# Fitting a helical minibinder to the loops of a PAAR domain-containing protein

A site made of loops poses two chemical problems at once. Its exposed backbone groups need hydrogen-bond partners when water is displaced, while the aromatic and aliphatic side chains between them need nonpolar cover. Here the loops belong to a PAAR domain-containing protein from Gammaproteobacteria, and a 90-residue minibinder meets them with its third and fourth helices. Every structure and binding effect described here is computed rather than measured.

Target sequence: MSNKAVIRLNDTMDHGGKVITAIDGYVYQGIPVAGKGDLVVCPKCEDTFPIVEGSESLKYQGRQITLEGMCTACGAKLITSQKKLLA

Starting binder sequence: GEEEELEKKLKKKWAKLMDQVNKEAKGEADEDDVKEAEDLAGKGELVAAGNKVIQILKKVKNEKAQDKLMPTIFKFMDIVAELEEVKASN

In silico complex, binder last:
Amino acid sequence: MSNKAVIRLNDTMDHGGKVITAIDGYVYQGIPVAGKGDLVVCPKCEDTFPIVEGSESLKYQGRQITLEGMCTACGAKLITSQKKLLA
Amino acid sequence: GEEEELEKKLKKKWAKLMDQVNKEAKGEADEDDVKEAEDLAGKGELVAAGNKVIQILKKVKNEKAQDKLMPTIFKFMDIVAELEEVKASN
Repeated sequence: MSNKAVIRLNDTMDHGGKVITAIDGYVYQGIPVAGKGDLVVCPKCEDTFPIVEGSESLKYQGRQITLEGMCTACGAKLITSQKKLLA
Repeated sequence: GEEEELEKKLKKKWAKLMDQVNKEAKGEADEDDVKEAEDLAGKGELVAAGNKVIQILKKVKNEKAQDKLMPTIFKFMDIVAELEEVKASN
């Protein structure tokens, strides 16, 4: 199974828009890592939605870490901006 | 130079990371994964080594251990990424 890249604040989606919240105090290359329940703003759907998927096996402070290709409540798929940190 | 300084930093950070894995994930860390991570690091395949440690963590059900180890892995991967940027700039 290939590993998937970790999603961070400001990463975009296949609807456009970006991740606007992240897990407090947990950063990679200066950008906080996102998790299930973090919010995205979606210009296509004209609203803010939560990320509804996360890793079942990798958590930080009770939050599931979210990965590239995982979905938001509006059906957008998350796009990573980095390819080195994989989970 | 800058590259050599980062390499020394990475050796120290790797040693601390693996020591912390052995302490915090005692009894849950997959021994084959630990061996593979050490082999990768010994070959200089540092991105792969760091990501193998993340695979070790995915098998660790102790959430407090994950909370302690995640910052250390991310810091290691930060320095690896910095080293690769320095190498690409030369």

Each design makes one substitution in the incumbent, the best binder so far, and is compared with it. The starting binder is the first incumbent.

## 1. Design D78L

Binder D78, on helix 4, lies against target Y28 and Q29 and hydrogen-bonds to the Q29 backbone. Carrying D78L, the binder is predicted to interact with the target far more weakly than the incumbent does.

No reliable bound structure emerges. Leucine's side chain cannot form a hydrogen bond, so it may leave the target backbone without a partner. D78 stays.

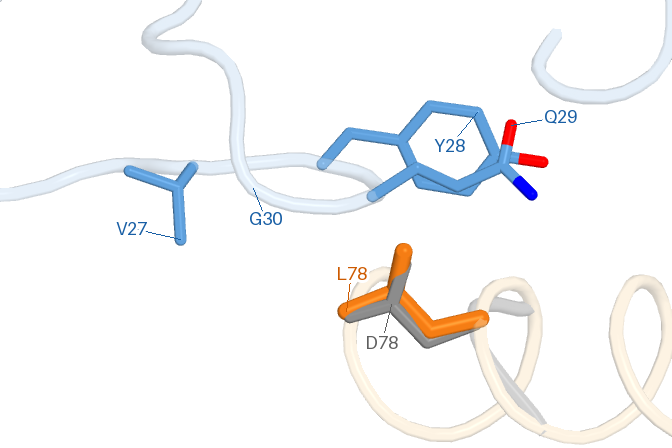
D78L is laid onto the earlier design's pose, with the old side chain gray, the new one orange, and target V27, Y28, Q29 and G30 blue. Dashes in these pictures mark polar contacts in a single prediction; the text goes by what most predictions agree on, which may be fewer bonds.

## 2. Design I54L

On helix 3, binder I54 rests on target L85 and A87. The binder bearing I54L is expected to engage the target about as tightly as the incumbent does.

Leucine keeps the contact with L85 but not with A87, which suggests that a nonpolar group of this size matters more than its exact branching. The incumbent keeps isoleucine.

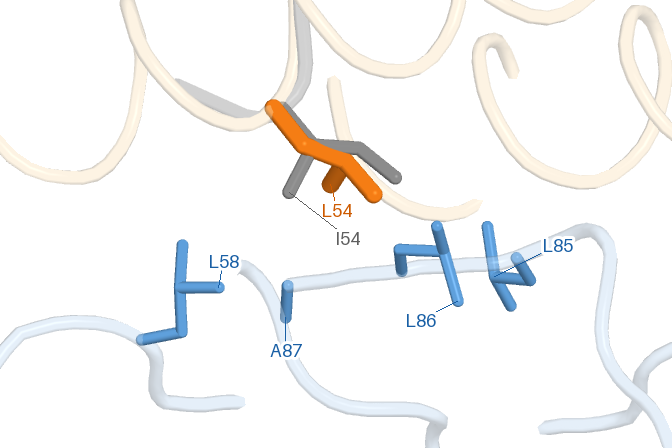
I54L is shown with target L58, L85, L86 and A87.

## 3. Design M77W

Binder M77, on helix 4, fits among target Y28, K84 and L85. The M77W form of the binder is predicted to grip the target less tightly.

Its placement on the target is uncertain, so contacts cannot explain the loss. A rigid indole may fit poorly where a slender methionine can bend around its neighbours. M77 remains.

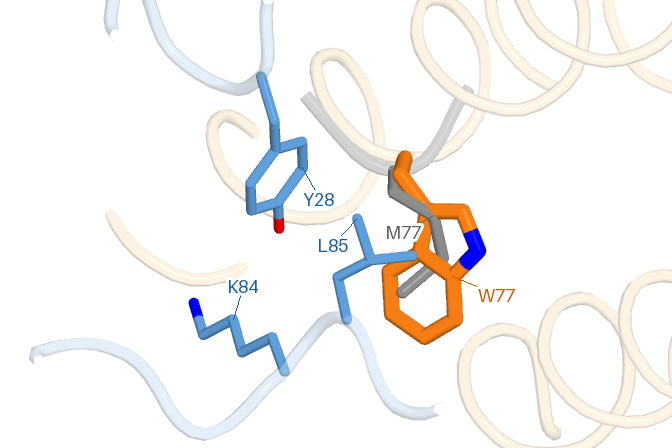
M77W appears beside target Y28, K84 and L85.

## 4. Design Q66Y

From helix 4, binder Q66 hydrogen-bonds to the backbone of target S57 and K59. Q66Y greatly weakens predicted affinity for the target.

The variant has no dependable binding geometry. Glutamine's compact amide offers both a donor and an acceptor, and tyrosine probably cannot reach the same backbone groups with one hydroxyl at the end of a ring. The substitution is dropped.

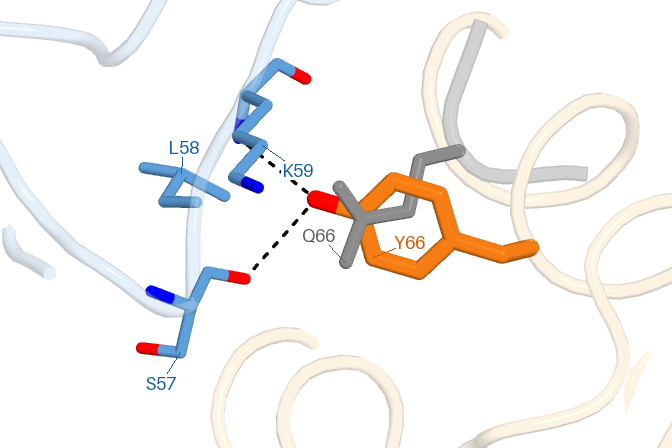
Q66Y is shown with target S57, L58 and K59.

## 5. Design D78T

Binder D78 still touches target Y28 and Q29 and bonds to the Q29 backbone. The computed effect of D78T on binding is strongly positive, and this design becomes the incumbent.

Threonine keeps both the hydrogen bond and the packing with Q29 but leaves Y28, while binder A81 shifts from target K84 to Q29. Taken with D78L, this suggests a preference for a small polar group. A neutral hydroxyl probably costs less to remove from water than a carboxylate.

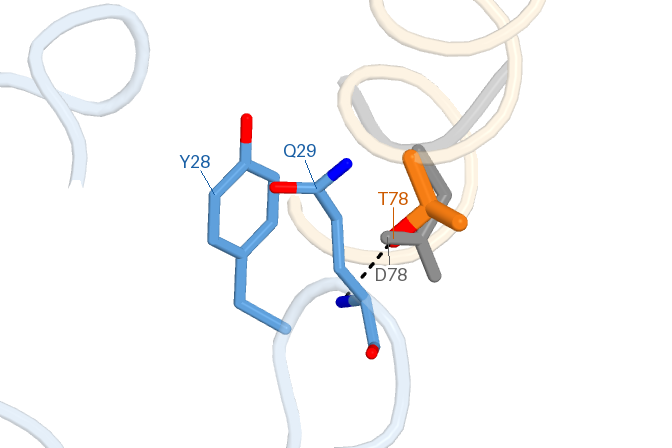
D78T appears beside target Y28 and Q29.

## 6. Design Q55K

Binder Q55, on helix 3, hydrogen-bonds to target N3 in the starting complex but only grazes N3, L86 and A87 in the incumbent. When Q55K is introduced, modelled binding is greatly weakened.

Lysine finds no lasting partner on the target. Its positive charge may be unwelcome here, although the faint contacts it gives up do not explain so large an effect. Q55 is retained.

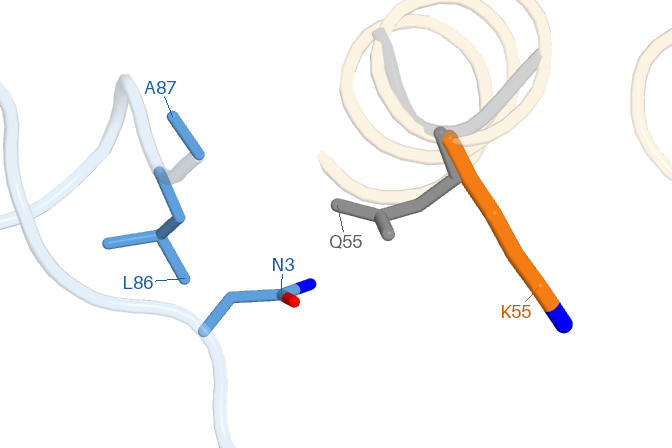
Q55K is shown with target N3, L86 and A87.

## 7. Design Q55V

Q55V replaces the same glutamine, lightly touching target N3, L86 and A87, with a short, branched hydrocarbon. Carrying it, the binder forms a weaker predicted interaction than the incumbent does.

Valine merely brushes N3. It lacks glutamine's reach and polarity and is less suited to a helix, any of which could contribute. The incumbent stands.

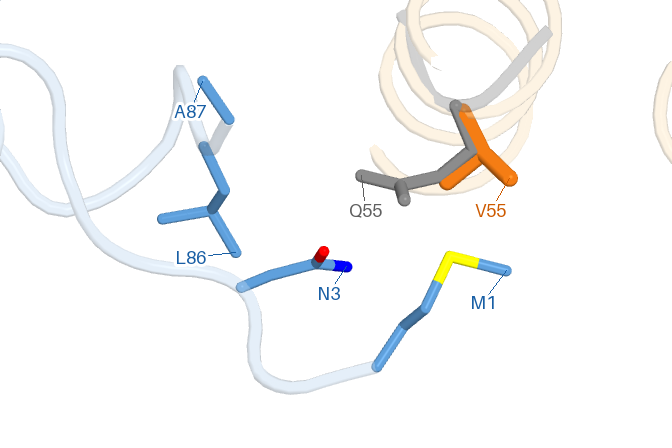
Q55V appears with target M1, N3, L86 and A87.

## 8. Design Q55S

Q55S puts a small hydroxyl in place of the binder amide that skims target N3, L86 and A87. The binder bearing it is predicted to engage the target less tightly than the incumbent does.

Serine makes no persistent contact, so polarity alone seems insufficient. All three replacements are consistent with a preference for a long, neutral, polar side chain, and glutamine stays.

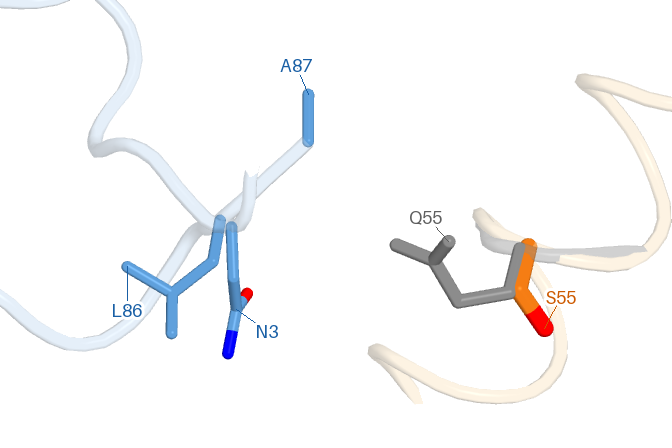
Q55S is shown with target N3, L86 and A87.

## 9. Design D67L

Binder D67, on helix 4, sits against target Y60 and Q61 and hydrogen-bonds to the Q61 backbone. The D67L form is expected to grip the target far less tightly.

Leucine still touches Y60, and its own backbone bonds to target Y26, but the link to Q61 disappears. Losing that polar anchor is the likely cost. D67 is kept.

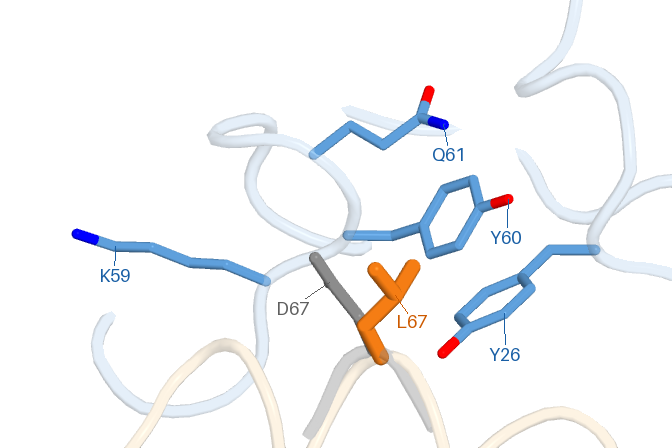
D67L appears with target Y26, K59, Y60 and Q61.

## 10. Design F74W

Binder F74, on helix 4, covers a largely nonpolar patch formed by target Y26, V27, V33 and L85. F74W sharply lowers computed affinity for the target.

Tryptophan touches target V6, Y26, Y28, V33 and L85 and hydrogen-bonds to Y26, while losing V27. These extensive contacts do not by themselves explain the decline, but the larger ring may crowd the patch. The incumbent is unchanged.

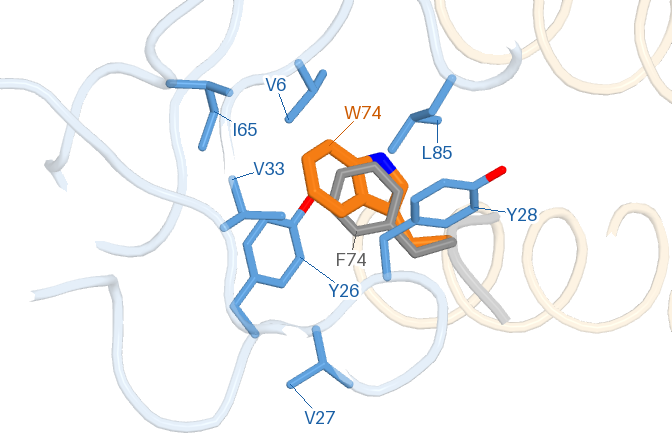
F74W is shown among target V6, Y26, V27, Y28, V33, I65 and L85.

## 11. Design M70Y

One turn earlier on helix 4, binder M70 nestles against target Y26 and L58. The predicted effect of M70Y on binding is strongly negative.

There is no trustworthy complex to inspect. As at binder position 77, a stiff aromatic ring may be unable to follow a surface that accommodates methionine. M70 remains.

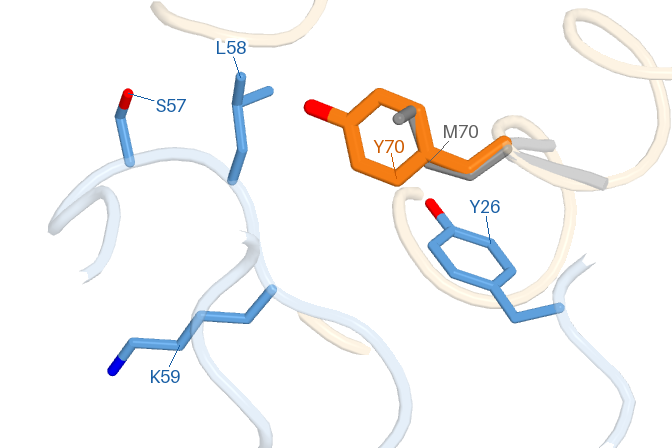
M70Y appears with target Y26, S57, L58 and K59.

## 12. Design D67S

D67S shortens and neutralizes the binder residue that contacts target Y60 and Q61 and bonds to the Q61 backbone. When it is introduced into the incumbent, predicted binding is weakened.

Serine preserves the hydrogen bond and the Y60 contact but no longer packs against Q61. The surviving bond may be why the penalty is smaller than with leucine. Aspartate stays.

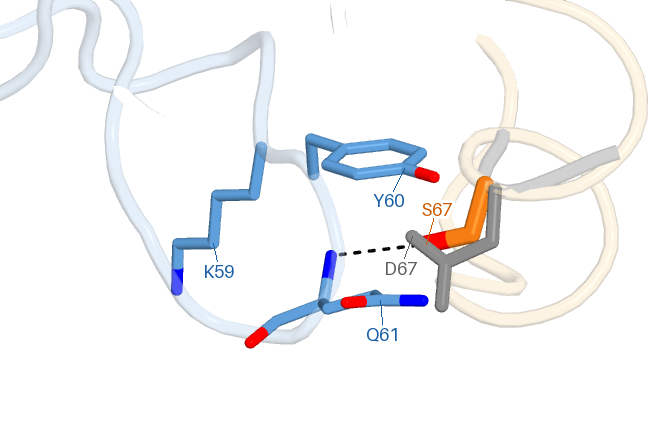
D67S is shown with target K59, Y60 and Q61.

## 13. Design D67N

D67N removes the charge from binder D67, which meets target Y60 and Q61, while nearly preserving its shape. Carrying this substitution, the binder forms a weaker modelled interaction than the incumbent does.

Asparagine holds on to Q61, backbone bond included, but loses Y60. Of the residues tried, only aspartate combines the bond with packing against both neighbours, which plausibly explains its advantage. Its charge may help too, and it is retained.

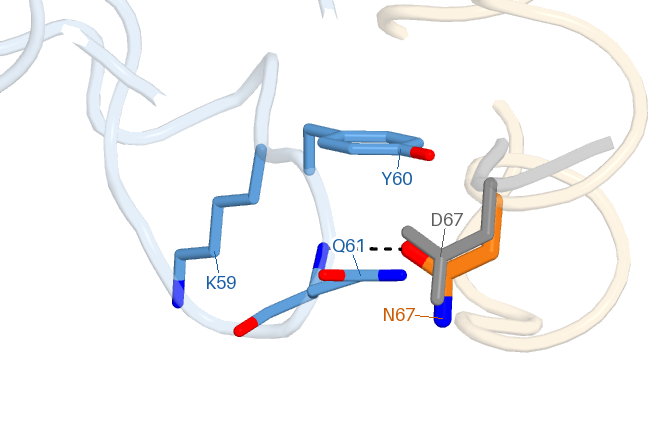
D67N appears beside target K59, Y60 and Q61.

## 14. Design I54E

I54E places a carboxylate where the binder's isoleucine meets target L85 and A87. The binder bearing it is predicted to engage the target far less tightly than the incumbent does.

Its bound arrangement cannot be assigned with confidence. Since leucine is tolerated here, the likely difficulty is holding a charge against a nonpolar surface. The design is set aside.

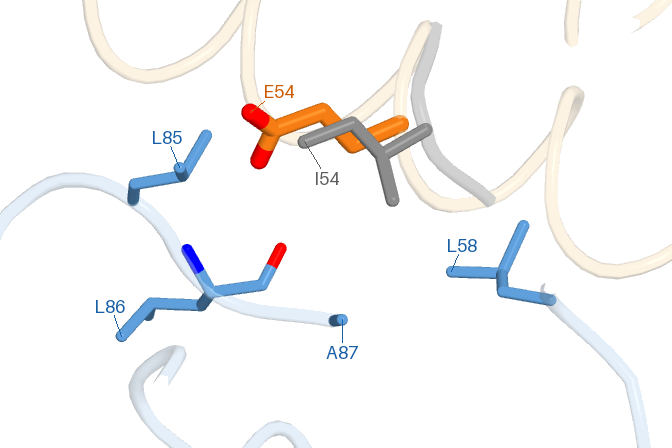
I54E is laid onto the earlier design's pose, with target L58, L85, L86 and A87.

## 15. Design L10A

Binder L10 lies on helix 1 and has no sustained contact with the target. The L10A form is predicted to grip the target more tightly, and it becomes the incumbent, with D78T carried along.

Alanine makes no sustained contact either, and binder A81 loses its contact with target Q29. The contacts therefore do not explain the gain. An adjustment in how the binder's helices sit together is one possibility.

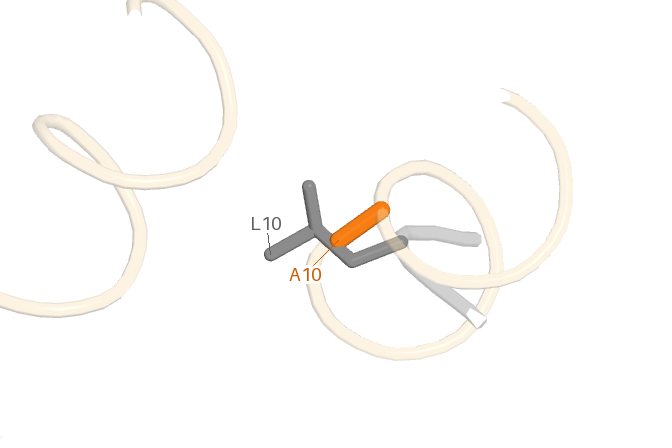
L10A is shown with no target residue near enough to be drawn.

## 16. Design E63D

Binder E63, on helix 4, forms a salt bridge with target K59. E63D leaves predicted affinity essentially as it is.

The shorter aspartate loses the bridge and settles on no other partner. The ion pair thus appears to contribute little, as is common when water competes for both charges. The incumbent keeps E63.

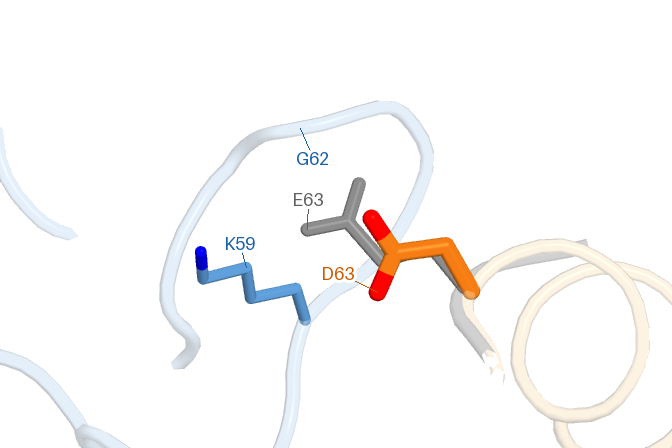
E63D appears with target K59 and G62.

## 17. Design F74M

In the current incumbent, binder F74 contacts target Y26, V27, Y28, V33 and L85. The computed effect of F74M on binding is strongly positive, and it joins D78T and L10A in a new incumbent.

Methionine retains all of these partners except V33. Elsewhere, binder K58 loses contact with target L58, and binder P71 with target Y60. Together with F74W, this suggests that the patch rewards an adaptable fit more than bulk or added contacts.

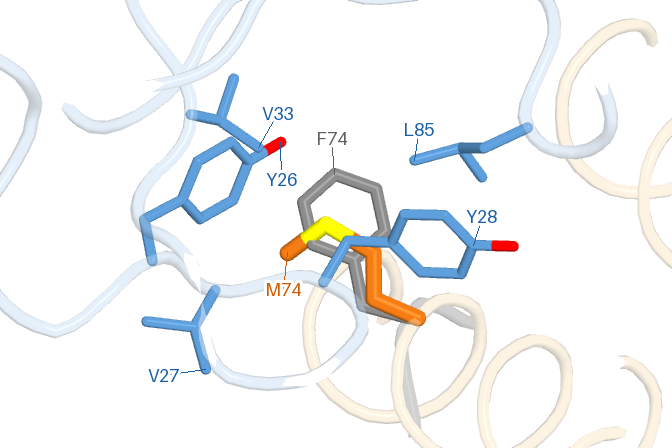
F74M is shown among target Y26, V27, Y28, V33 and L85.

## 18. Design I54P

Binder I54 now rests on target A87 alone. When I54P is introduced into the incumbent, binding is predicted to be greatly weakened.

Proline makes only glancing contact with target L86, although binder K58 regains target L58. Lacking a backbone NH, proline probably distorts helix 3 as well as removing nonpolar cover. I54 stays.

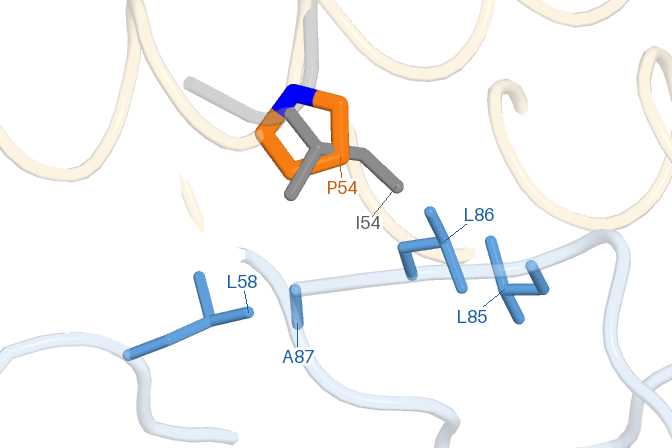
I54P appears with target L58, L85, L86 and A87.

## What the target asks of a binder

The best design overall carries L10A, F74M and D78T. It is predicted to bind far better than the starting binder, and its interface is modelled with confidence.

Final binder sequence: GEEEELEKKAKKKWAKLMDQVNKEAKGEADEDDVKEAEDLAGKGELVAAGNKVIQILKKVKNEKAQDKLMPTIMKFMTIVAELEEVKASN

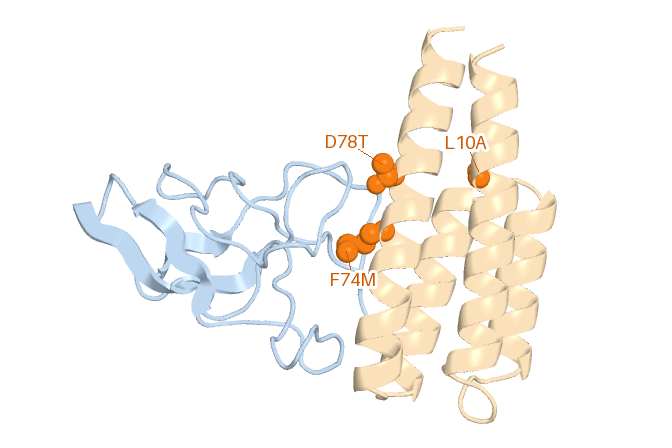
The final complex shows the target in pale blue and the binder in pale orange, with the side chains changed by L10A, F74M and D78T as orange spheres.

The predictions favor a flexible nonpolar centre, with methionines at binder positions 70, 74 and 77 covering the surface around target Y26, Y28, L58 and L85. Beside them, binder position 54 suits an aliphatic residue such as isoleucine or leucine.

Around this centre, they favor polar side chains that reach the target's backbone: binder Q66 to target S57 and K59, binder D67 to target Q61, and binder T78 to target Q29. Glutamine is preferred at binder position 55, where it bonds to target N3 in the final complex. Binder N51 and K58 also bond to the target backbone, and binder E84 pairs with target K84, but their importance is untested. The salt bridge from binder E63 appears dispensable, and alanine is favored at position 10, away from the interface.

The changes to avoid, on these predictions, are larger aromatic rings at binder positions 70, 74 and 77, tyrosine at 66, leucine at the polar anchors 67 and 78, lysine or short side chains at 55, and glutamate or proline at 54.